The target is a DUF1508 domain-containing protein from Pseudonocardiaceae, possibly a single domain of it. Its binding site is an arginine-rich stretch of helix and the loop leading into it.

Target sequence: MAVARFQIYRSSASGVTWRFLSANNRSLGQAVGGFPSVDACARAVAELRESLVNSTPALSRDTQLWSWRLRLGGTDLVVSSRRYHRRVQAQYACRSFLDLVGPAPVAAVEHF

Starting minibinder, 94 residues: HTAAEEEESRRPLDLSFLRELRESIREAKREYEAAGAPRLAAVAEALEALVSAAIERPERFSRYGLRRSIEGYLGRLVVLYEEYMREKRRRHHQ

A model of the two together, with the target as the first chain:
């Protein structure tokens, strides 16, 4: 059984990036964009954890689907990995991410 | 039953969040009623009742237990919404 965790990996679309996985291996949230290196990505995860209390949740709707984002100083740091049919579902998913992310470890970096 | 689950159960409920969530549930219920989706509306109403009970009597709920229950209702709404959309598309083709 897995634990809720950050996973740093190489994406063909974004380069090096991270996602946050639930214990059931479902992606809950992910970085906005990518990073020039694994080290830069790891520092971004550390910065996110340190600044989480100062982040602002935002809910938005695009083409009938809802998403959530976490913003720090006007910059989006995290976006939901999923889209939701109702605002309440996105709202609760964001709260679940916030409750899980503080204590979660960074898992081993995925093979590139 | 892990140490993290025991710790969560000891933390107080976040009533401010529960009140915000209740408003979002009411919005969803109104939308389901307007769409003619009574099964979805009924589940939203049951979820509203659960959250209202937790706001009214927070000492009767653990944080972990309430979270599991809310997750269950929200999961049921997802399944029912997918069924509703499938049936709606079938009727459109008839």
């Amino acid at each position: 059984m897995a634990v809720a965790r950050f996973q740093i990996y190489r994406s063909s679309a974004s380069g090096v990036t991270w996602r946050f996985l639930s214990a059931n291996n479902r992606s809950l949230g992910q970085a906005v964009g990518g990073f020039p290196s694994v080290d830069a990505c790891a520092r971004a995860v550390a910065e996110l954890r340190e600044s989480l209390v100062n982040s602002t949740p935002a809910l938005s709707r695009d083409t009938q689907l809802w998403s959530w984002r976490l913003r720090l100083g006007g910059t989006d740091l995290v976006v939901s990995s999923r889209r939701y049919h109702r605002r309440v579902q996105a709202q609760y998913a964001c709260r679940s991410f916030l409750d899980l992310v503080g204590p979660a470890p960074v898992a081993a970096v995925e093979h590139f | 039953h892990t140490a993290a689950e025991e710790e969560e159960s000891r933390r107080p409920l976040d009533l401010s969040f529960l009140r915000e969530l209740r408003e979002s549930i009411r919005e969803a219920k109104r939308e389901y009623e307007a769409a003619g989706a009574p099964r979805l509306a009924a589940v939203a109403e049951a979820l509203e009742a659960l959250v209202s009970a937790a706001i009214e009597r927070p000492e009767r709920f653990s944080r972990y237990g309430l979270r599991r229950s809310i997750e269950g209702y929200l999961g049921r709404l997802v399944v029912l919404y997918e069924e509703y959309m499938r049936e709606k598309r079938r009727r459109h083709h008839q």

The target helix presents a nonpolar patch, Val88 and Tyr92, bordered by Arg87, Gln89, Gln91, Arg95 and Asp99. The loop adds Arg82, His85 and Arg86. The binder meets this surface mainly with its second and fourth helices.

All structures and outcomes here are predictions, with no measured affinities behind them. Each variant is compared with the parent sequence, meaning the best design so far.

## Variant 1: Leu21Asn + Ser24Val + Glu31Tyr

On binder helix 2, Leu21 rests against target Val88 and Tyr92, Ser24 hydrogen-bonds to target Arg87 and Gln91, and Glu31 forms a salt bridge with target Arg86. With all three replaced, predicted affinity is far lower. No reliable binding pose emerges. Lost nonpolar packing, hydrogen bonding or charge pairing could each be responsible.

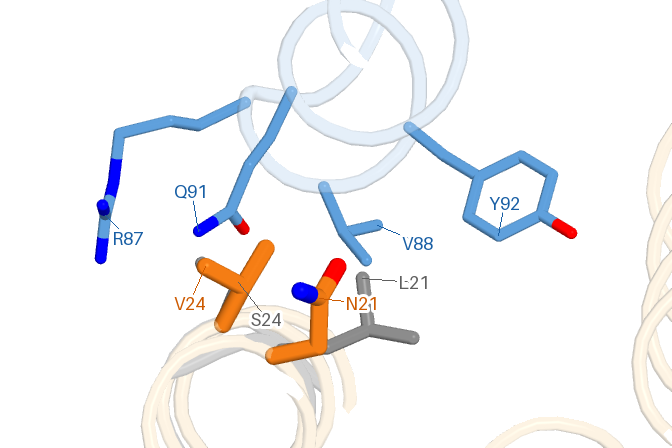
Ser24Val and Leu21Asn overlaid on the parent's pose, with old side chains gray, new ones orange, and target Arg87, Val88, Gln91 and Tyr92 blue. Throughout, dashed lines are the polar contacts of just the one model drawn; the discussion ignores those that don't recur across predictions.

## Variant 2: Glu20Asn + Glu31Gln + Val78Leu

Binder Glu20 and Val78 only graze target Gln91 and Gln89, respectively, while Glu31 pairs with target Arg86. The variant ranks far worse and cannot be placed confidently. Removing two negative charges may weaken attraction to this positive site, though the larger leucine could also contribute.

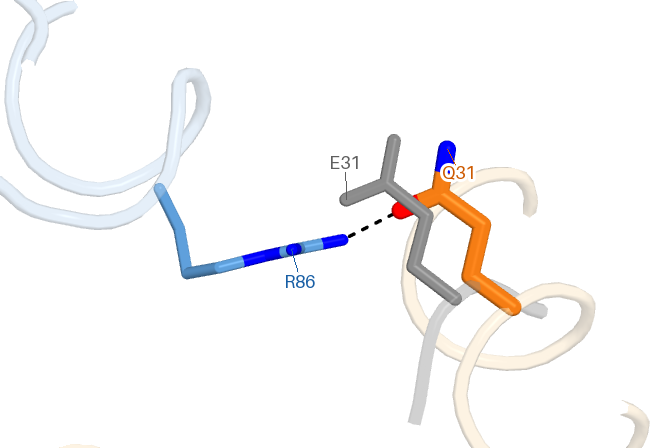
Glu31Gln beside target Arg86.

## Variant 3: Ser24His

Binder Ser24 tucks against target Val88 while hydrogen-bonding to Arg87 and Gln91. Histidine here sharply reduces predicted binding, leaving the pose uncertain. Its ring can form hydrogen bonds too, but is probably too large for the space serine occupies.

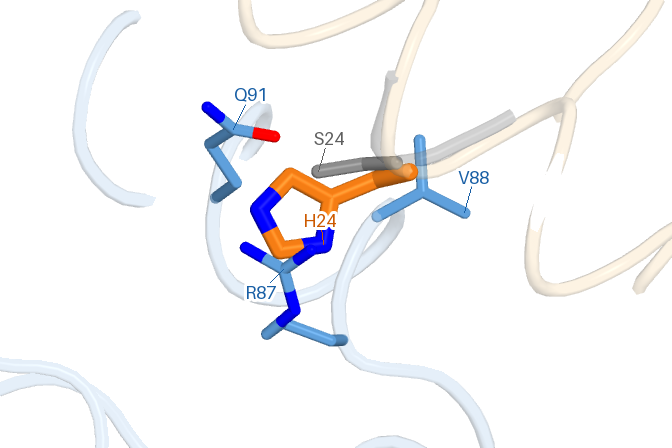
Ser24His overlaid on the parent's pose, with target Arg87, Val88 and Gln91.

## Variant 4: Ser16Ala

Ser16, on binder helix 2, has no lasting contact with the target. The predicted effect of alanine is positive, and Ser16Ala joins the parent sequence. Ala16 also stays clear of the target, but its neighbor Phe17 gains contact with target Gln91. Alanine favors helices more than serine does, so it may steady this segment.

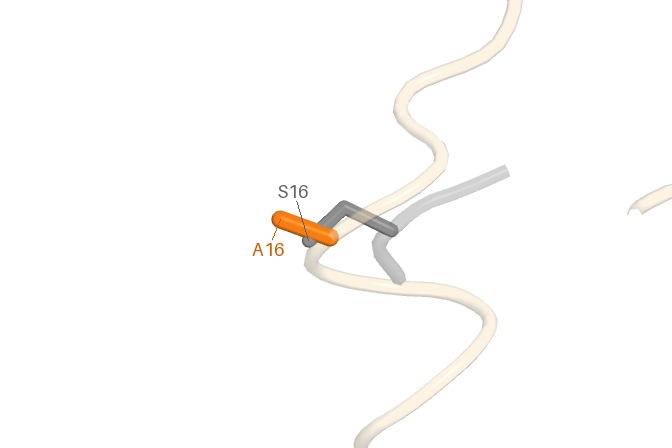
Ser16Ala, with no target residue near enough to draw.

## Variant 5: Leu74Thr

From binder helix 4, Leu74 presses against target Val88 and Tyr92. The threonine variant is much less likely to bind, by the model, and has no dependable pose. Shorter, more polar and less suited to helices, threonine probably covers the nonpolar patch poorly.

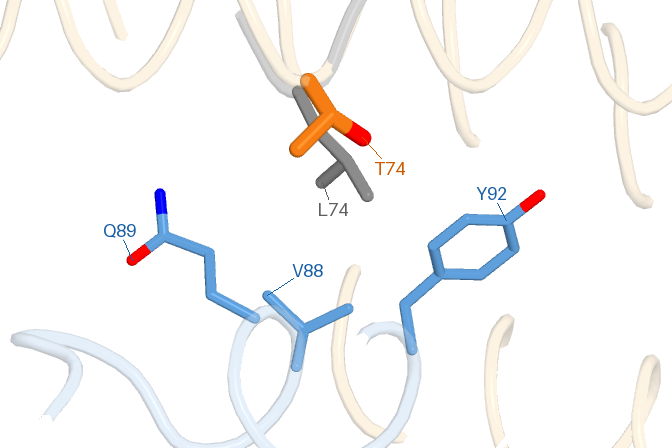
Leu74Thr overlaid on the parent's pose, with target Val88, Gln89 and Tyr92.

## Variant 6: Asp14Pro + Glu27Asp + Ile70Val

Binder Asp14 and Glu27 form salt bridges with target Arg95 and Arg87, respectively, and Ile70 touches target Tyr92. Predicted affinity is much lower, with no convincing complex. Proline removes a charge and constrains a loop, while the other swaps shorten contacting side chains; any of these could matter.

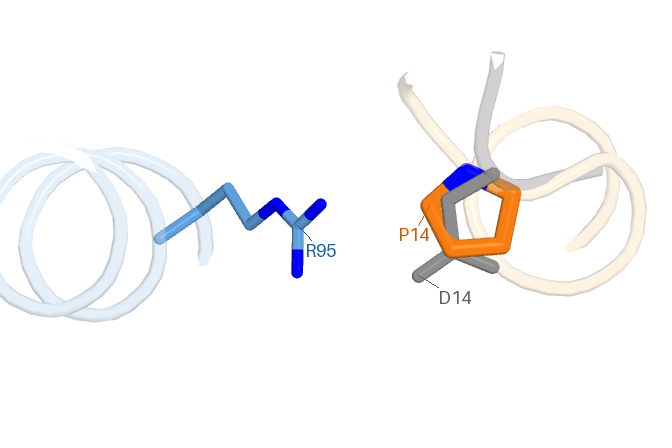
Asp14Pro beside target Arg95.

## Variant 7: Glu71Ser

Binder Glu71 lies against target Tyr92. Swapping it for serine has a strongly negative predicted effect, and the binder's placement becomes uncertain. Serine may weaken helix 4, and it also removes a negative charge from a binder facing several arginines.

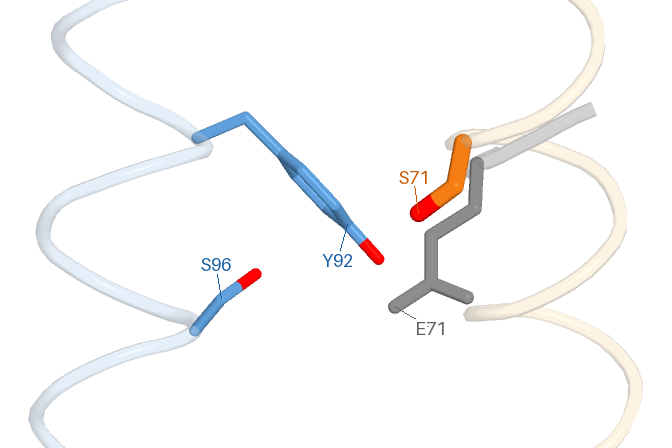
Glu71Ser with target Tyr92 and Ser96.

## Variant 8: Ile70Met

Ile70 is another binder contact for target Tyr92. With methionine, the design ranks far worse and lacks a trustworthy pose. Both residues are nonpolar, which suggests that shape matters: a long, flexible chain may fit less well than a compact, branched one.

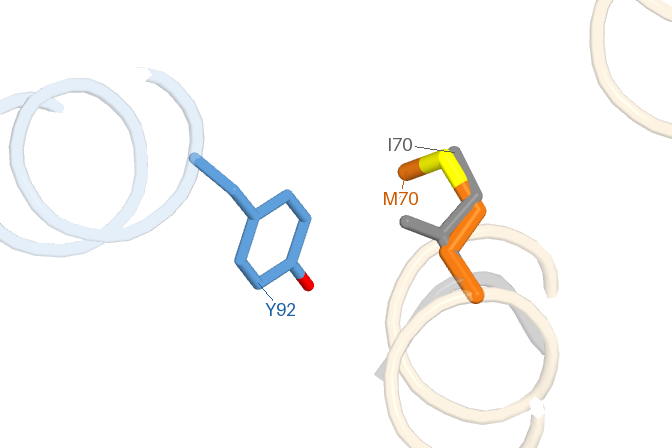
Ile70Met beside target Tyr92.

## Variant 9: Glu27Asp

This swap, now made alone, shortens the binder side chain that pairs with target Arg87. Predicted binding is greatly reduced, and no reliable pose is found. Aspartate keeps the charge, so the likely cost is its shorter reach or weaker preference for helices.

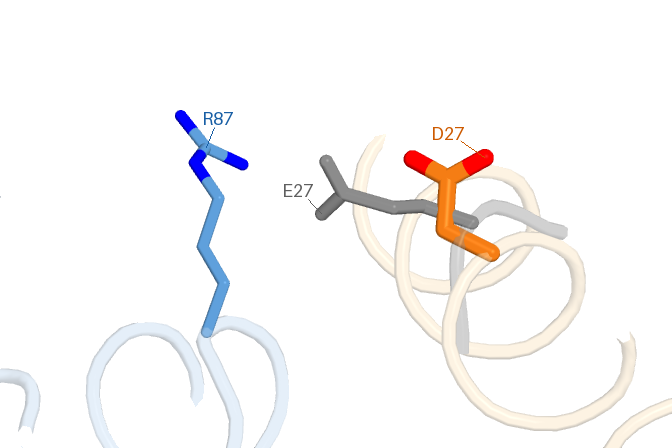
Glu27Asp beside target Arg87.

## Variant 10: Ala28Tyr

In the current parent sequence, Ala28 lightly brushes target Arg86 and Val88. Tyrosine makes binding far less likely, by the model, with no settled placement. A light contact need not mean spare room, and the ring probably crowds the target.

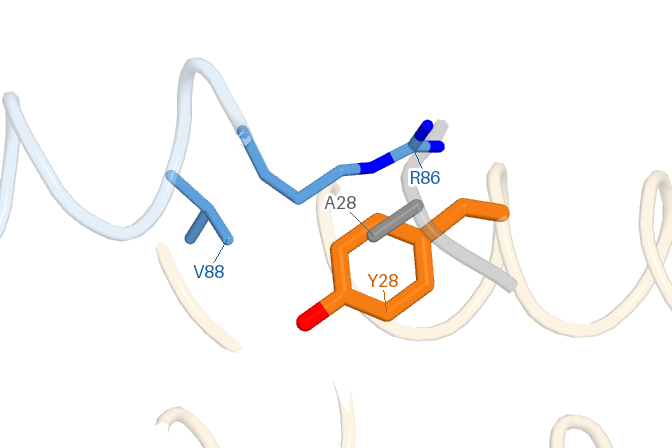
Ala28Tyr with target Arg86 and Val88.

## Variant 11: Val78Asp

Val78, on binder helix 4, scarcely reaches target Gln89. Predicted affinity is higher with aspartate, so Val78Asp is carried forward.

Asp78 hydrogen-bonds to target Gln89, plausibly giving that amide a more suitable partner than valine. Binder Ala28 also settles against target Arg86, Tyr32 meets target His85, and Glu8 no longer lies near the like-charged target Asp99. These changes apparently outweigh losing Ser24's hydrogen bond to target Arg87 and Glu71's packing against target Tyr92.

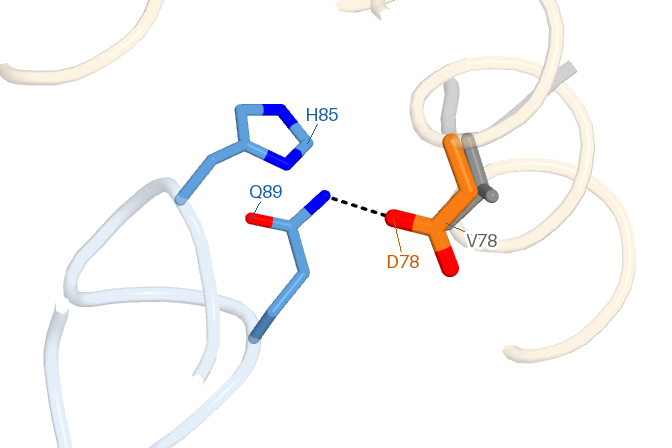
Val78Asp with target His85 and Gln89.

## Variant 12: Leu77Trp

Binder Leu77 makes only glancing contact with target His85 and Gln89. The tryptophan variant ranks far worse. Trp77 and Ile25 now lean on target Val88, but Glu27 loses its salt bridge to target Arg87, Glu31 its packing against target Arg86, and Tyr32 its hydrogen bond to target His85. The bulky ring may shift the binder, gaining local packing at the expense of contacts nearby.

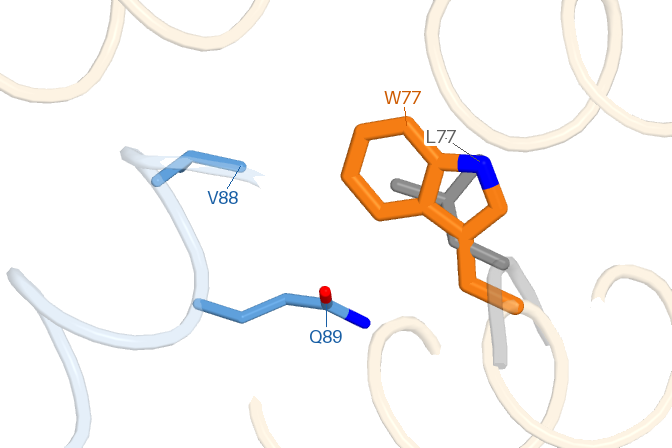
Leu77Trp with target Val88 and Gln89.

## Variant 13: Asp78Ile

Binder Asp78 hydrogen-bonds to target Gln89. The predicted effect of isoleucine is strongly negative. Like the original valine, it hardly reaches Gln89, and binder Tyr32 loses its contacts with target His85. This supports the inference that position 78 is better served by a polar, acidic group than a nonpolar one.

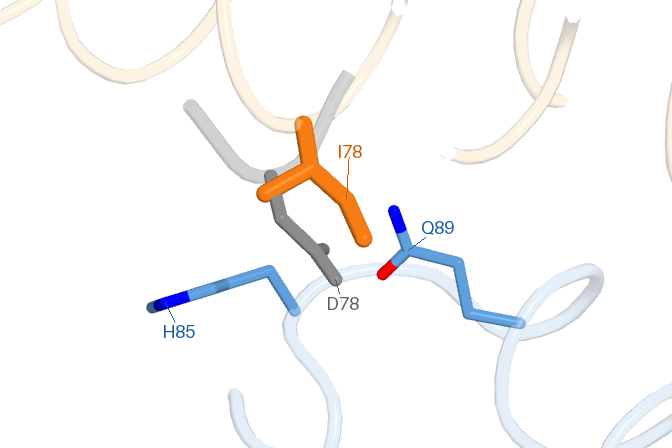
Asp78Ile with target His85 and Gln89.

## Variant 14: Leu21Phe + Ala28Tyr + Tyr81Leu

Binder Leu21 covers target Val88 and Tyr92, Ala28 meets target Arg86, and Tyr81 rests on target His85. Predicted binding is much reduced, and the pose is unresolved. Ala28Tyr was already damaging alone and may suffice here, so little can be concluded about the other swaps.

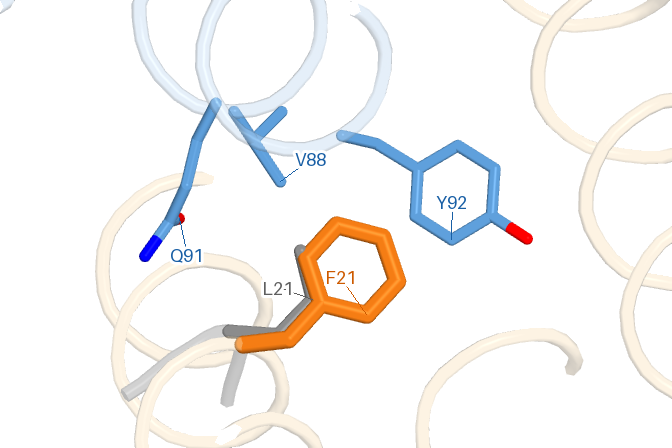
Leu21Phe with target Val88, Gln91 and Tyr92.

## Variant 15: Glu71Ala + Leu74Phe + Tyr81Glu

Target Tyr92 is grazed by binder Glu71 and contacted more fully by Leu74, while Tyr81 lies against target His85. Together, the swaps give lower predicted affinity.

Ala71 still skims target Tyr92, Phe74 spans target Val88, Gln89 and Tyr92, and Glu81 adds a salt bridge to target Arg86. However, binder Leu21, Glu27 and Ala28 lose their respective interactions with target Val88, Arg87 and Arg86. Helix 4 seems to gain at helix 2's expense.

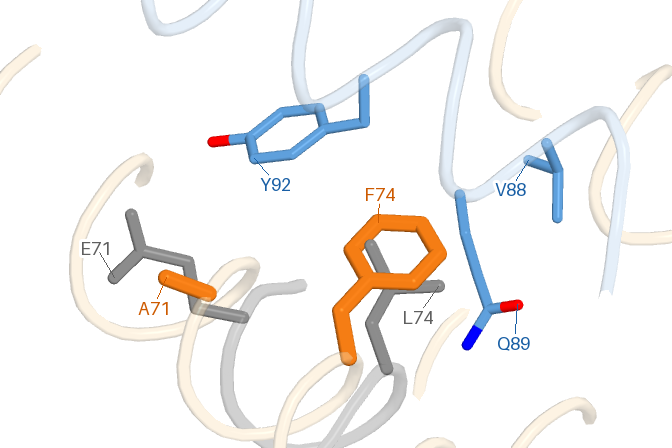
Leu74Phe and Glu71Ala with target Val88, Gln89 and Tyr92.

## Variant 16: Tyr32Glu + Ile70Val + Tyr81Asn

Binder Tyr32 hydrogen-bonds to target His85 and lies against Arg86; Ile70 and Tyr81 touch target Tyr92 and His85, respectively. This combination ranks worse.

Val70 keeps its contact, Glu32 pairs with target Arg86, and Asn81 hydrogen-bonds to target His85 and Arg86. Yet binder Ala28 and Glu31 no longer pack against Arg86, and Glu27's bridge to target Arg87 disappears. The new polar contacts may compete with the existing ones.

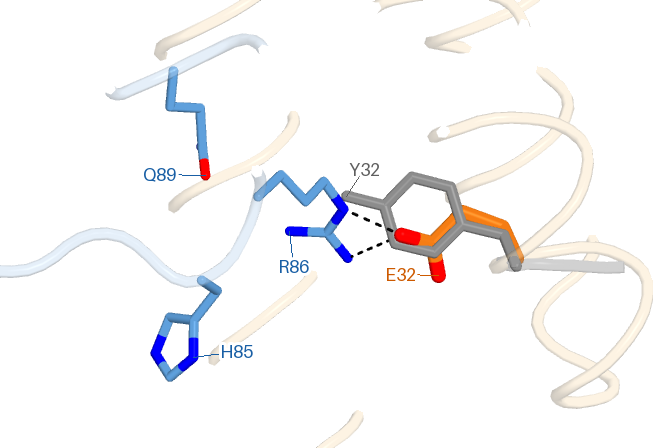
Tyr32Glu with target His85, Arg86 and Gln89.

## Variant 17: Ala3Pro + Ile25Ala + Arg63Gln

Binder Ala3 has no persistent target contact, Ile25 just reaches target Val88, and Arg63 sits near the similarly positive target Arg95. Predicted binding is improved, and all three swaps enter the parent sequence.

Pro3 and Ala25 gain no contacts, while neutral Gln63 lightly touches target Asp99. Relief of repulsion between the arginines is a plausible reason, but no swap is tested alone, so none can take the credit.

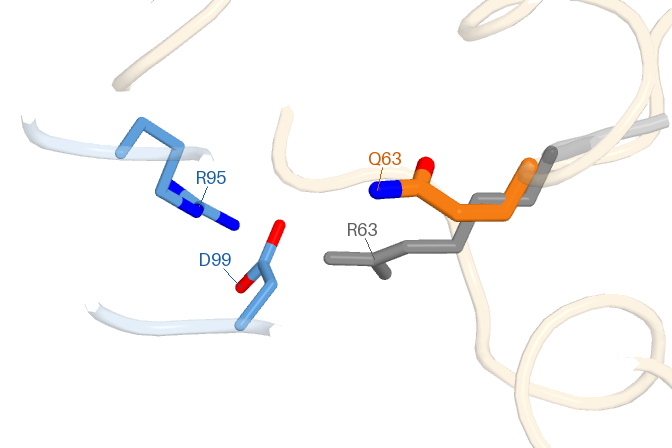
Arg63Gln with target Arg95 and Asp99.

## Variant 18: His1Asn

His1, at the binder's amino terminus, makes no regular contact with the target. Predicted binding is essentially unchanged, and the swap is not kept. Asn1 finds no partner either, as might be expected away from the interface.

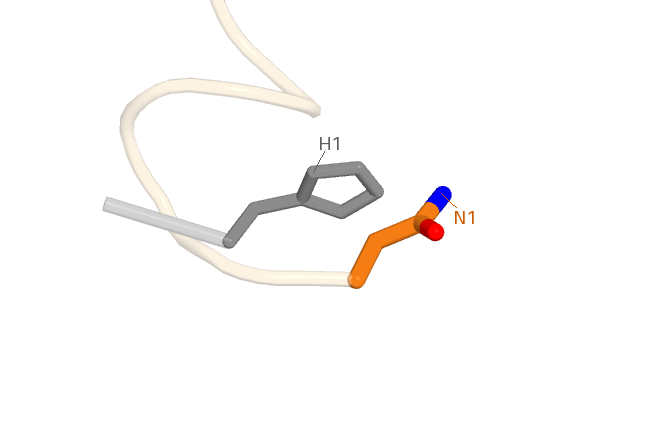
His1Asn, with no target residue near enough to draw.

## Variant 19: Tyr32Met + Glu71Pro + Leu74Ser

Binder Tyr32 rests on target Arg86, Glu71 brushes target Tyr92, and Leu74 contacts target Gln89 and Tyr92. By the model, this variant is far less likely to bind, and no credible pose appears. Proline may disrupt helix 4 while serine strips away nonpolar surface, though the three effects cannot be separated.

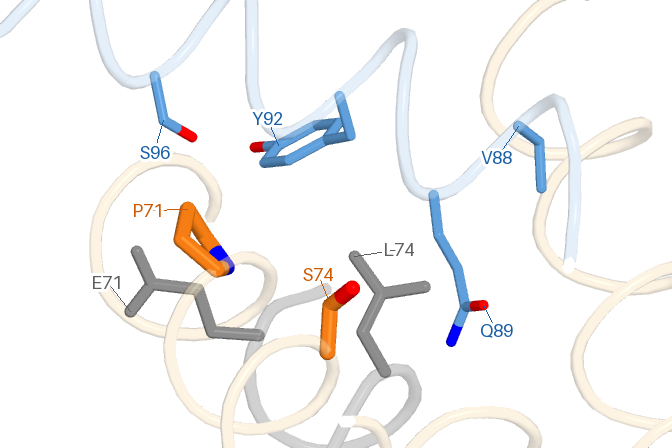
Leu74Ser and Glu71Pro with target Val88, Gln89, Tyr92 and Ser96.

## The final design

Variant 17 is the best overall, carrying Ala3Pro + Ser16Ala + Ile25Ala + Arg63Gln + Val78Asp. It ranks far better than the start and has a confidently predicted interface, in which Asp78 also forms a salt bridge with target Arg82.

Final sequence: HTPAEEEESRRPLDLAFLRELRESAREAKREYEAAGAPRLAAVAEALEALVSAAIERPERFSQYGLRRSIEGYLGRLDVLYEEYMREKRRRHHQ

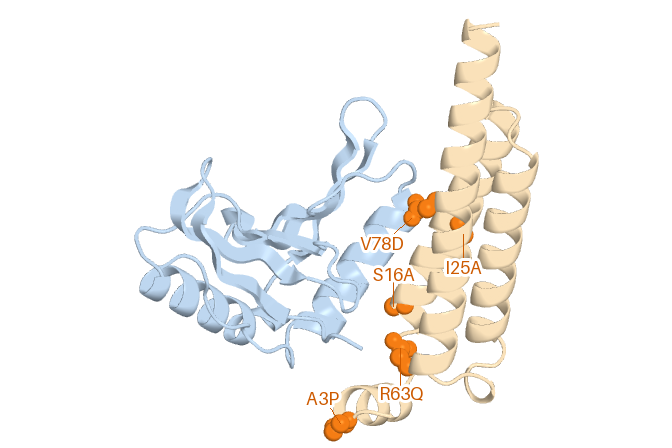
The final complex, with the target pale blue, the binder pale orange, and side chains that differ from the start as orange spheres.

## What this target wants

The predictions favor a closely fitted nonpolar center, with binder Phe17, Leu21, Ile70 and Leu74 gathered around target Tyr92 and Leu21 also covering target Val88. Around it they favor acids: binder Asp14, Glu27, Glu31 and Asp78 pair with target Arg95, Arg87, Arg86 and Arg82, respectively, and Asp78 hydrogen-bonds to target Gln89. Binder positions 24 and 28 appear to need small side chains, while Tyr32 and Tyr81 rest against the target loop.

The predictions argue against bulk at binder positions 24, 28 and 77, a shorter acid at 27, methionine at 70, small polar residues at 71 and 74, and nonpolar residues at 78. Positive charge near target Arg95 may also be worth avoiding. Above all, they favor additions that preserve helix 2's packing and salt bridges, since variants that trade those for new contacts rank worse.